The surface this binder covers is a largely helical face, bordered by a loop, on an alpha-helical coiled-coil protein from the Terrabacteria group. The binder is a 64-residue miniprotein with three helices. All structures and binding outcomes here are computer predictions, not measurements.

Target: MTLYLVEDDRQERTKEEVSEILERIATLASKSQGELIEALIGETEGRLFLIIKAIDRASLEQVLENAGLGWQLIKEMRLIGQDLATVRERKDKANYLVQWNLPPGLTMETYLQRKAEKTPLYAQVPEVSFERTYVCEDLSKCLCFYDSPDEAAVKRAREVVGAPIDSLTSIENIHP

Starting binder: QPFPFSEEDFAEFARDFIEFMQQEGELSEEEAEDFFEFFLRNYEDFRDGNLTFEEILEEWKRKQ

Here is the predicted structure of the unmutated complex.
Amino acid sequence: MTLYLVEDDRQERTKEEVSEILERIATLASKSQGELIEALIGETEGRLFLIIKAIDRASLEQVLENAGLGWQLIKEMRLIGQDLATVRERKDKANYLVQWNLPPGLTMETYLQRKAEKTPLYAQVPEVSFERTYVCEDLSKCLCFYDSPDEAAVKRAREVVGAPIDSLTSIENIHP
Amino acid sequence: QPFPFSEEDFAEFARDFIEFMQQEGELSEEEAEDFFEFFLRNYEDFRDGNLTFEEILEEWKRKQ
């Protein structure tokens, strides 16, 4: 069982239309032994982000096609510093998403060491809660989720941990 | 209680390493238990800034 990131444009869909597609995805994923873990809209660019468990990529693509959702990106992901049970309980707490396009030559071992070293430094910005990170298994990028009062606080948190921001957006978690 | 200094949080990062190393075939179940216990013994030194995660990892590797 593998975690996948799926990204696509929201396009001209209403929230109701997105919710209907997500309901179909959740149903179809569960019938194929998978699970829709979370789905969110990035407000700045109007982009959909889905975290889905599936047996493999072919199974995931079939779920998406049958639900009527296209995709611009599918990546295998690893959840860092939190377990899925906690994600399920807390996903609505996160209101900001930061993406970082990881530098070439970084290894997963080095990335994990970095996360362990730097994460405690978030205590220097106590108004921000770091919620979770997903990192692409191919090390192309990572997604960091925050509960934060505003963008400026997220930027301060990123400075403190020495992590670049290639994209920062407010997010809304969508419940099917 | 703001992350990030709890022993539970540190344990989770240790588990991330265990999962990665097991996927790479670099860690038996017995070695995983030893790794986890070793890292937790060093939590207070990590919390207090006396040791980095990398230093703890290198020490564990040296003892193997």

Each step mutates the parent sequence, the best binder so far, and is compared with it.

Introduce p.Pro4Ser and p.Lys61Tyr in step 1, and predicted binding declines. In the parent, Pro4 in the opening loop rests on target Ala123, and Lys61 in helix 3 forms a salt bridge with target Glu109. The variant cannot be placed reliably, and losing either the rigid proline or the positive charge could be responsible.

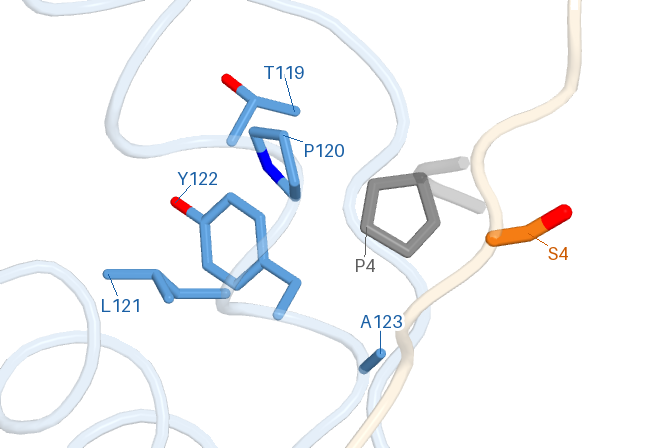
p.Pro4Ser overlaid on the parent's pose near target Pro120 and Ala123, with the old side chain gray, the new one orange and target residues blue. The close-ups each come from a single predicted structure, whose polar contacts are dashed; the text follows the consensus of the predictions, so the two can differ.

As for p.Phe5Ile and p.Leu57His in step 2, the binder is predicted to bind worse. Loop residue Phe5 lies against target Pro120, and Leu57 in helix 3 against target Gln113. No dependable pose emerges. Aromatic rings stack well on proline, which isoleucine may be unable to imitate.

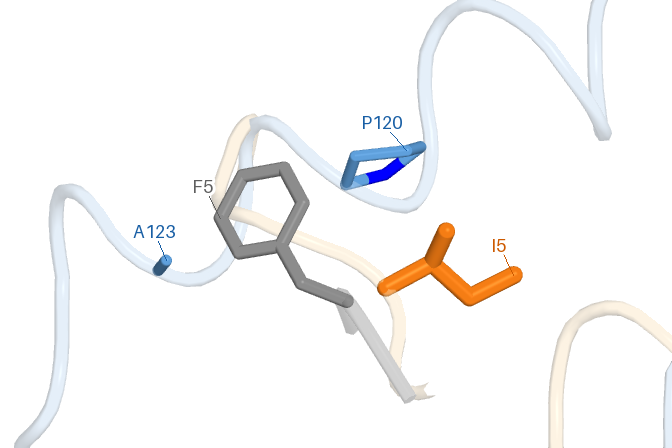
p.Phe5Ile overlaid on the parent's pose beside target Pro120 and Ala123.

For p.Glu12Gly with p.Phe53Val in step 3, the computed outcome is strongly positive. Glu12 in helix 1 sat against target Gly81 and Gln82, close to the negative Asp83; glycine only grazes Gly81. In helix 3, Val53 keeps the contacts with target Ala116 and Glu117, including a backbone hydrogen bond, and adds Gln113. Relief of repulsion and a more compact fit are both plausible causes. This variant becomes the parent sequence.

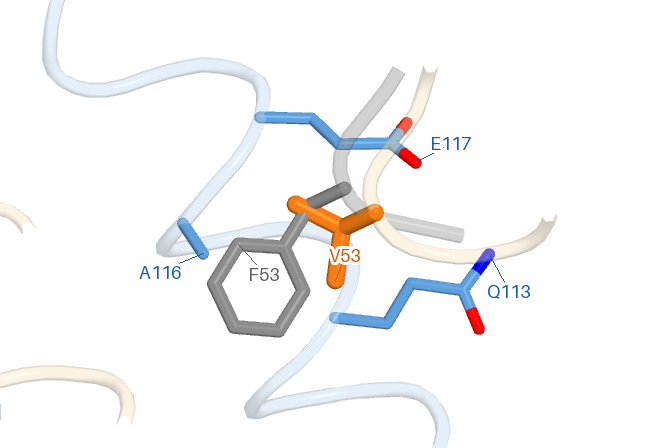
p.Phe53Val beside target Gln113, Ala116 and Glu117.

Following p.Phe5Ile and p.Phe20Asn in step 4, the modelled complex is much less stable. Besides the ring on target Pro120, this removes the helix 1 ring that covers target Met108, Glu109 and Leu112. The pose is unresolved, but small, polar asparagine seems a poor partner for methionine and leucine.

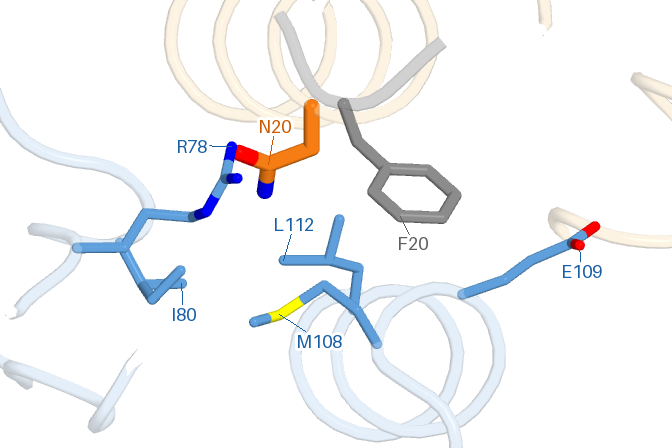
p.Phe20Asn overlaid on the parent's pose near target Met108, Glu109 and Leu112.

Step 5 brings p.Glu54Arg and p.Leu57Arg, and with them a decline in predicted binding. Position 54 in helix 3 keeps its contacts with target Gln113 and Glu117. Arg57 reaches further than leucine, forming a salt bridge with target Glu109 and a hydrogen bond with Gln113, while binder Glu19 loses its bridge to target Arg78. New polar bonds on an exposed surface may not repay the water they displace.

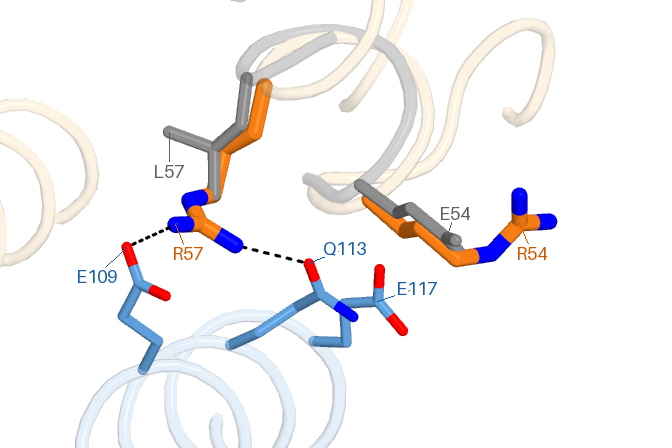
p.Glu54Arg and p.Leu57Arg with target Glu109, Gln113 and Glu117.

With p.Phe5Trp and p.Gln23Phe in step 6, the binder is expected to bind far worse. The ring on target Pro120 grows, and Gln23 in helix 1 gives up the polar group that hydrogen-bonds to target Arg78. Without a trustworthy pose, crowding and the lost bond remain equally possible explanations.

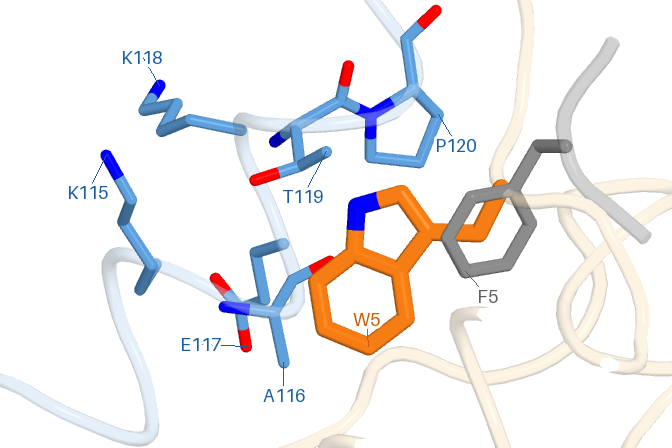
p.Phe5Trp overlaid on the parent's pose beside target Lys115 through Pro120.

The computed outcome of p.Pro2Val and p.Phe20Trp in step 7 is essentially flat. Neither residue at loop position 2 touches the target consistently, and Trp20 covers target Met108, Glu109 and Leu112 just as phenylalanine does. The patch apparently accepts a larger ring without rewarding it, and the parent stays.

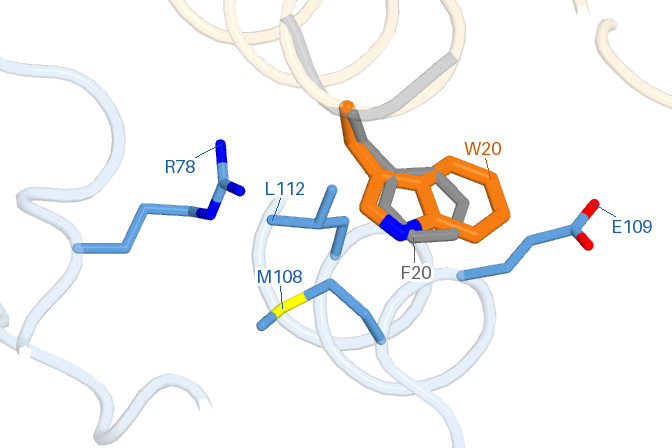
p.Phe20Trp against target Met108, Glu109 and Leu112.

After p.Glu19Asp and p.Leu57Asn in step 8, the predicted complex is far less stable. Asp19 in helix 1 keeps the charge but loses the salt bridge to target Arg78, probably because it is shorter. Asn57 gains a hydrogen bond to target Glu109, yet the backbone of binder Glu54 loses its bond to target Glu117, suggesting that helix 3 sits differently.

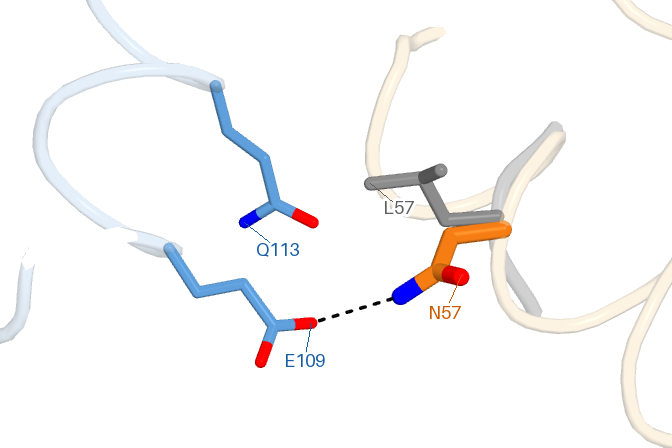
p.Leu57Asn near target Glu109 and Gln113.

Introduce p.Phe5Leu and p.Asp16Thr in step 9, and predicted binding falls steeply. The parent's Asp16, in helix 1, touches target Ile80 and Leu112 and hydrogen-bonds to the Gly81 backbone. The variant has no reliable pose. Threonine can still form hydrogen bonds, whereas leucine offers target Pro120 no flat ring, so position 5 is the likelier cause.

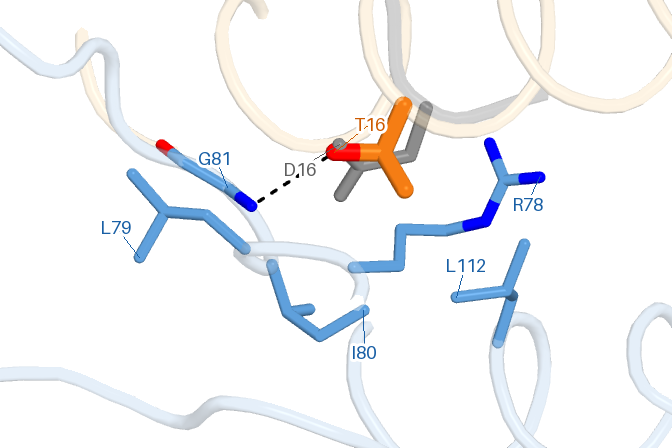
p.Asp16Thr near target Ile80, Gly81 and Leu112.

As for p.Phe3Arg and p.Phe20Leu in step 10, the binder is predicted to bind far better. Phe3 had no lasting contact in the parent, while Arg3 lies against target Arg90 despite their shared charge, as arginines sometimes do. Leu20 retains target Met108, Glu109 and Leu112, so that patch seems not to need a ring. The contacts do not explain the size of the gain, and both mutations enter the parent sequence.

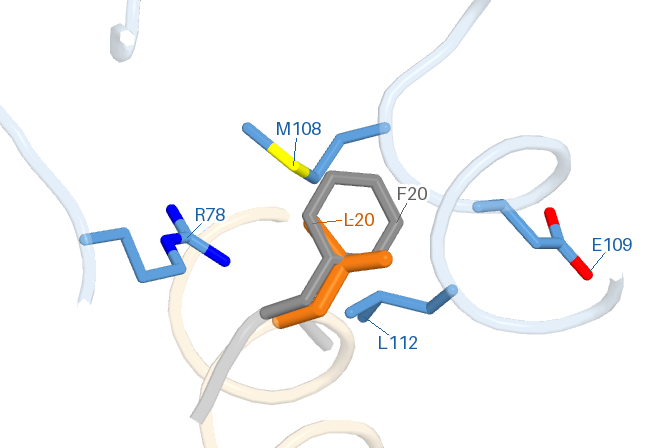
p.Phe20Leu against target Met108, Glu109 and Leu112.

For p.Pro2Leu with p.Leu20Glu in step 11, the computed outcome is negative. Pro2 has come to rest on target Pro126, which Leu2 only brushes. Glu20 gains a salt bridge to target Arg78 but places a charge against Met108 and Leu112, and binder Phe13 loses target Ile80 and Lys115. The bridge may be poor compensation for disturbed nonpolar packing.

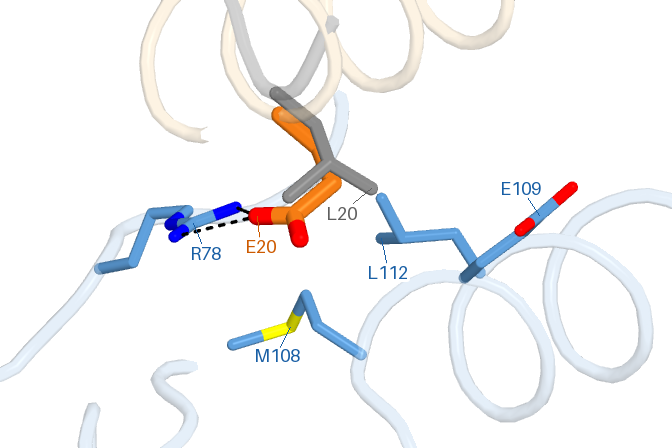
p.Leu20Glu with target Arg78, Met108, Glu109 and Leu112.

Following p.Phe13Met and p.Phe17Thr in step 12, the modelled complex is much less stable. In helix 1, Phe13 spans target Ile80, Gly81, Lys115, Ala116 and Thr119, and Phe17 covers Leu112 and Gln113. The variant's placement is uncertain, but flexible methionine and small threonine probably leave the middle of the interface underfilled.

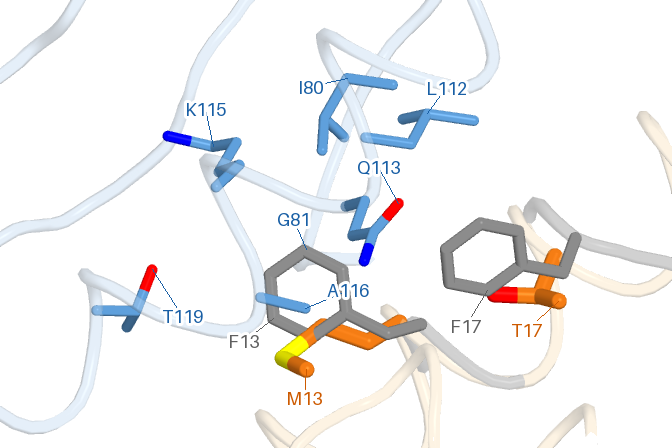
p.Phe13Met and p.Phe17Thr near target Ile80, Leu112, Gln113 and Ala116.

Step 13 brings p.Glu54Arg and p.Lys61Arg, and predicted binding improves. Glu54 had only skimmed the target, whereas Arg54 bonds through its backbone to target Glu117, and Arg61 preserves the salt bridge to Glu109. Added positive charge may suit these glutamates. Arg54 also appeared in step 5, so its companion mutation or the changed parent seems to matter. Both mutations carry forward.

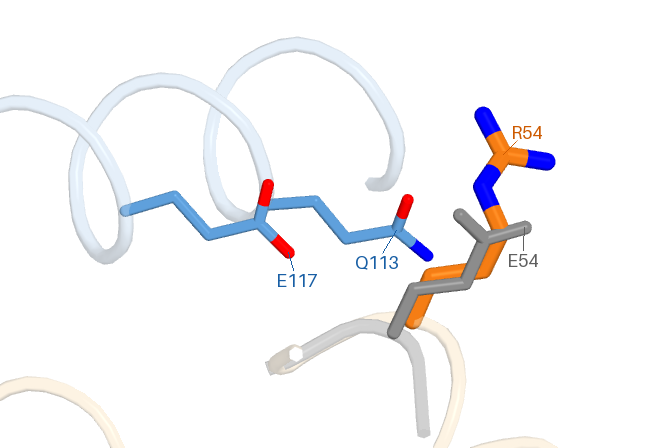
p.Glu54Arg beside target Gln113 and Glu117.

With p.Gln1Leu and p.Arg61Ile in step 14, the binder is expected to bind far worse. Terminal Gln1 hardly reaches target Pro126, while Arg61 pairs with target Glu109. No convincing pose results. As in step 1, position 61 loses its charge, making the broken salt bridge a reasonable suspect.

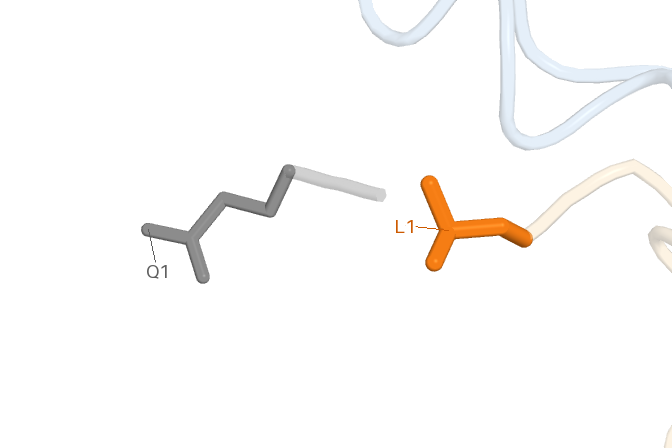
p.Gln1Leu overlaid on the parent's pose, with no target residue close enough to draw.

The computed outcome of p.Glu8Arg, p.Asp16Thr and p.Phe46Met in step 15 is positive. Position 8 in helix 1 stays clear of the target. Thr16 lets go of target Ile80 but keeps Leu112 and the bond to the Gly81 backbone, and Met46 in helix 2 inherits the contacts with target Glu117 and Pro120. Binder Arg3 also gains a backbone hydrogen bond to target Ser129. Credit cannot be divided, though threonine's acceptance here strengthens the case against Leu5 in step 9. All three join the parent sequence.

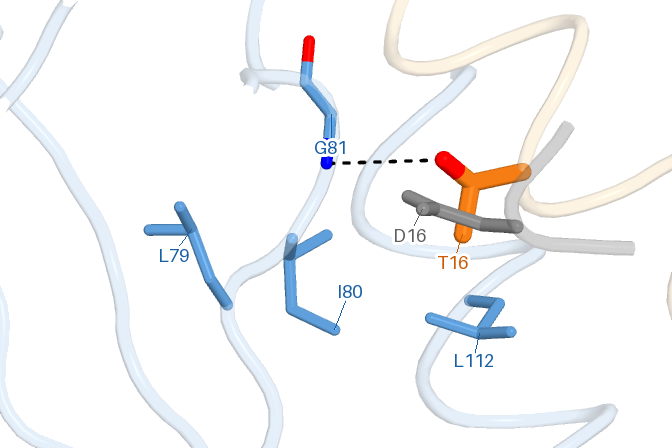
p.Asp16Thr beside target Ile80, Gly81 and Leu112.

After p.Val53Tyr and p.Arg54Lys in step 16, the predicted complex is far less stable. Tyr53 touches target Gln113, Ala116 and Glu117 as valine does, position 54 remains marginal, and binder Arg3 loses a hydrogen bond to the backbone of target Phe130. These changes hardly explain so large a drop, although together with step 3 they suggest that a ring at position 53 fits poorly.

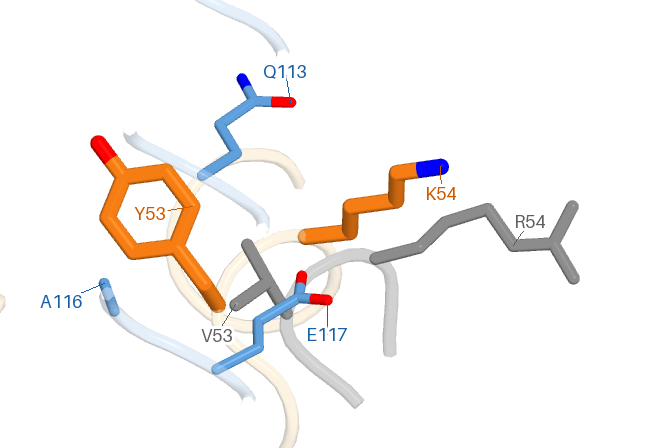
p.Val53Tyr and p.Arg54Lys beside target Gln113, Ala116 and Glu117.

Introduce p.Ala14Arg and p.Glu24Phe in step 17, and predicted binding declines sharply. In helix 1, Ala14 just reaches target Ala116, and Glu24 lies near the like-charged target Glu109. The variant finds no reliable pose. Removing repulsion might be expected to help, but either bulky replacement could crowd the interface or upset the binder's fold.

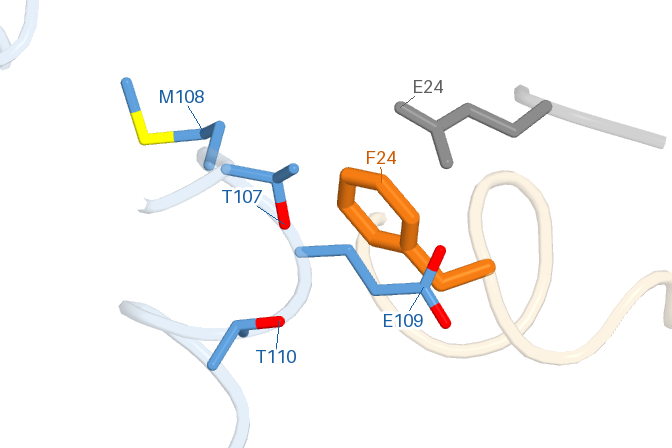
p.Glu24Phe overlaid on the parent's pose near target Met108 and Glu109.

As for p.Leu20Ser, p.Arg47Asn and p.Asp48Glu in step 18, the binder is predicted to bind far worse. In the parent's helix 2, Arg47 rests on target Ala123 and bonds through its backbone to Gln124, while Asp48 grazes Leu121 and Gln124. The new pose is undetermined, but Ser20, like asparagine earlier, probably leaves target Met108 and Leu112 poorly covered.

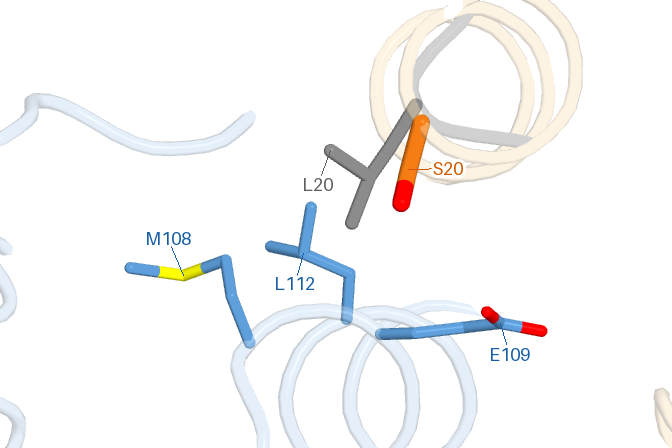
p.Leu20Ser overlaid on the parent's pose near target Met108, Glu109 and Leu112.

The best design is the step 15 variant, which has a confidently modelled interface and is predicted to bind far better than the start. It carries p.Phe3Arg, p.Glu8Arg, p.Glu12Gly, p.Asp16Thr, p.Phe20Leu, p.Phe46Met, p.Phe53Val, p.Glu54Arg and p.Lys61Arg.

Final binder: QPRPFSERDFAGFARTFIELMQQEGELSEEEAEDFFEFFLRNYEDMRDGNLTVREILEEWRRKQ

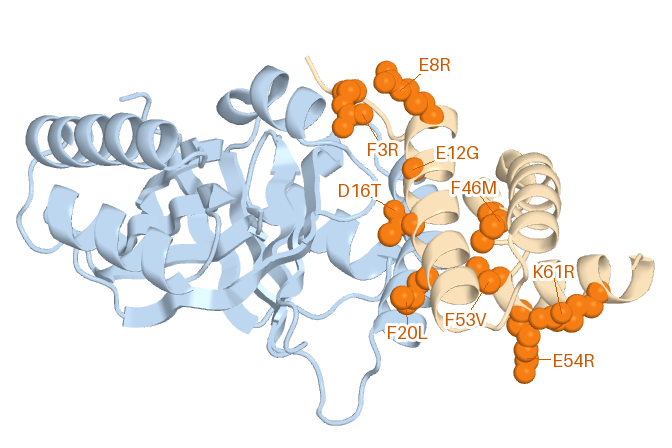
The whole final complex, with the target pale blue, the binder pale orange and side chains that differ from the start as orange spheres.

The predictions favor a nonpolar core on this target: binder Phe5 over target Pro120 and its neighbors, Phe13 between target Ile80 and Thr119, Phe17 on target Leu112, and a sizeable hydrophobic residue such as leucine at position 20 over target Met108. Around that core, they favor compact valine at 53 beside target Glu117, a hydrogen-bonding side chain at 16 for the target's Gly81 backbone, arginine at 3, and a positive residue at 61, although its bridge to target Glu109 is not evident in the final model.

They disfavor replacing the three core phenylalanines, placing polar residues at 20 or 57, and putting a ring at 53. An acid at 12, near target Asp83, also seems best avoided. Because the mutations always came in groups, each of these preferences remains an inference.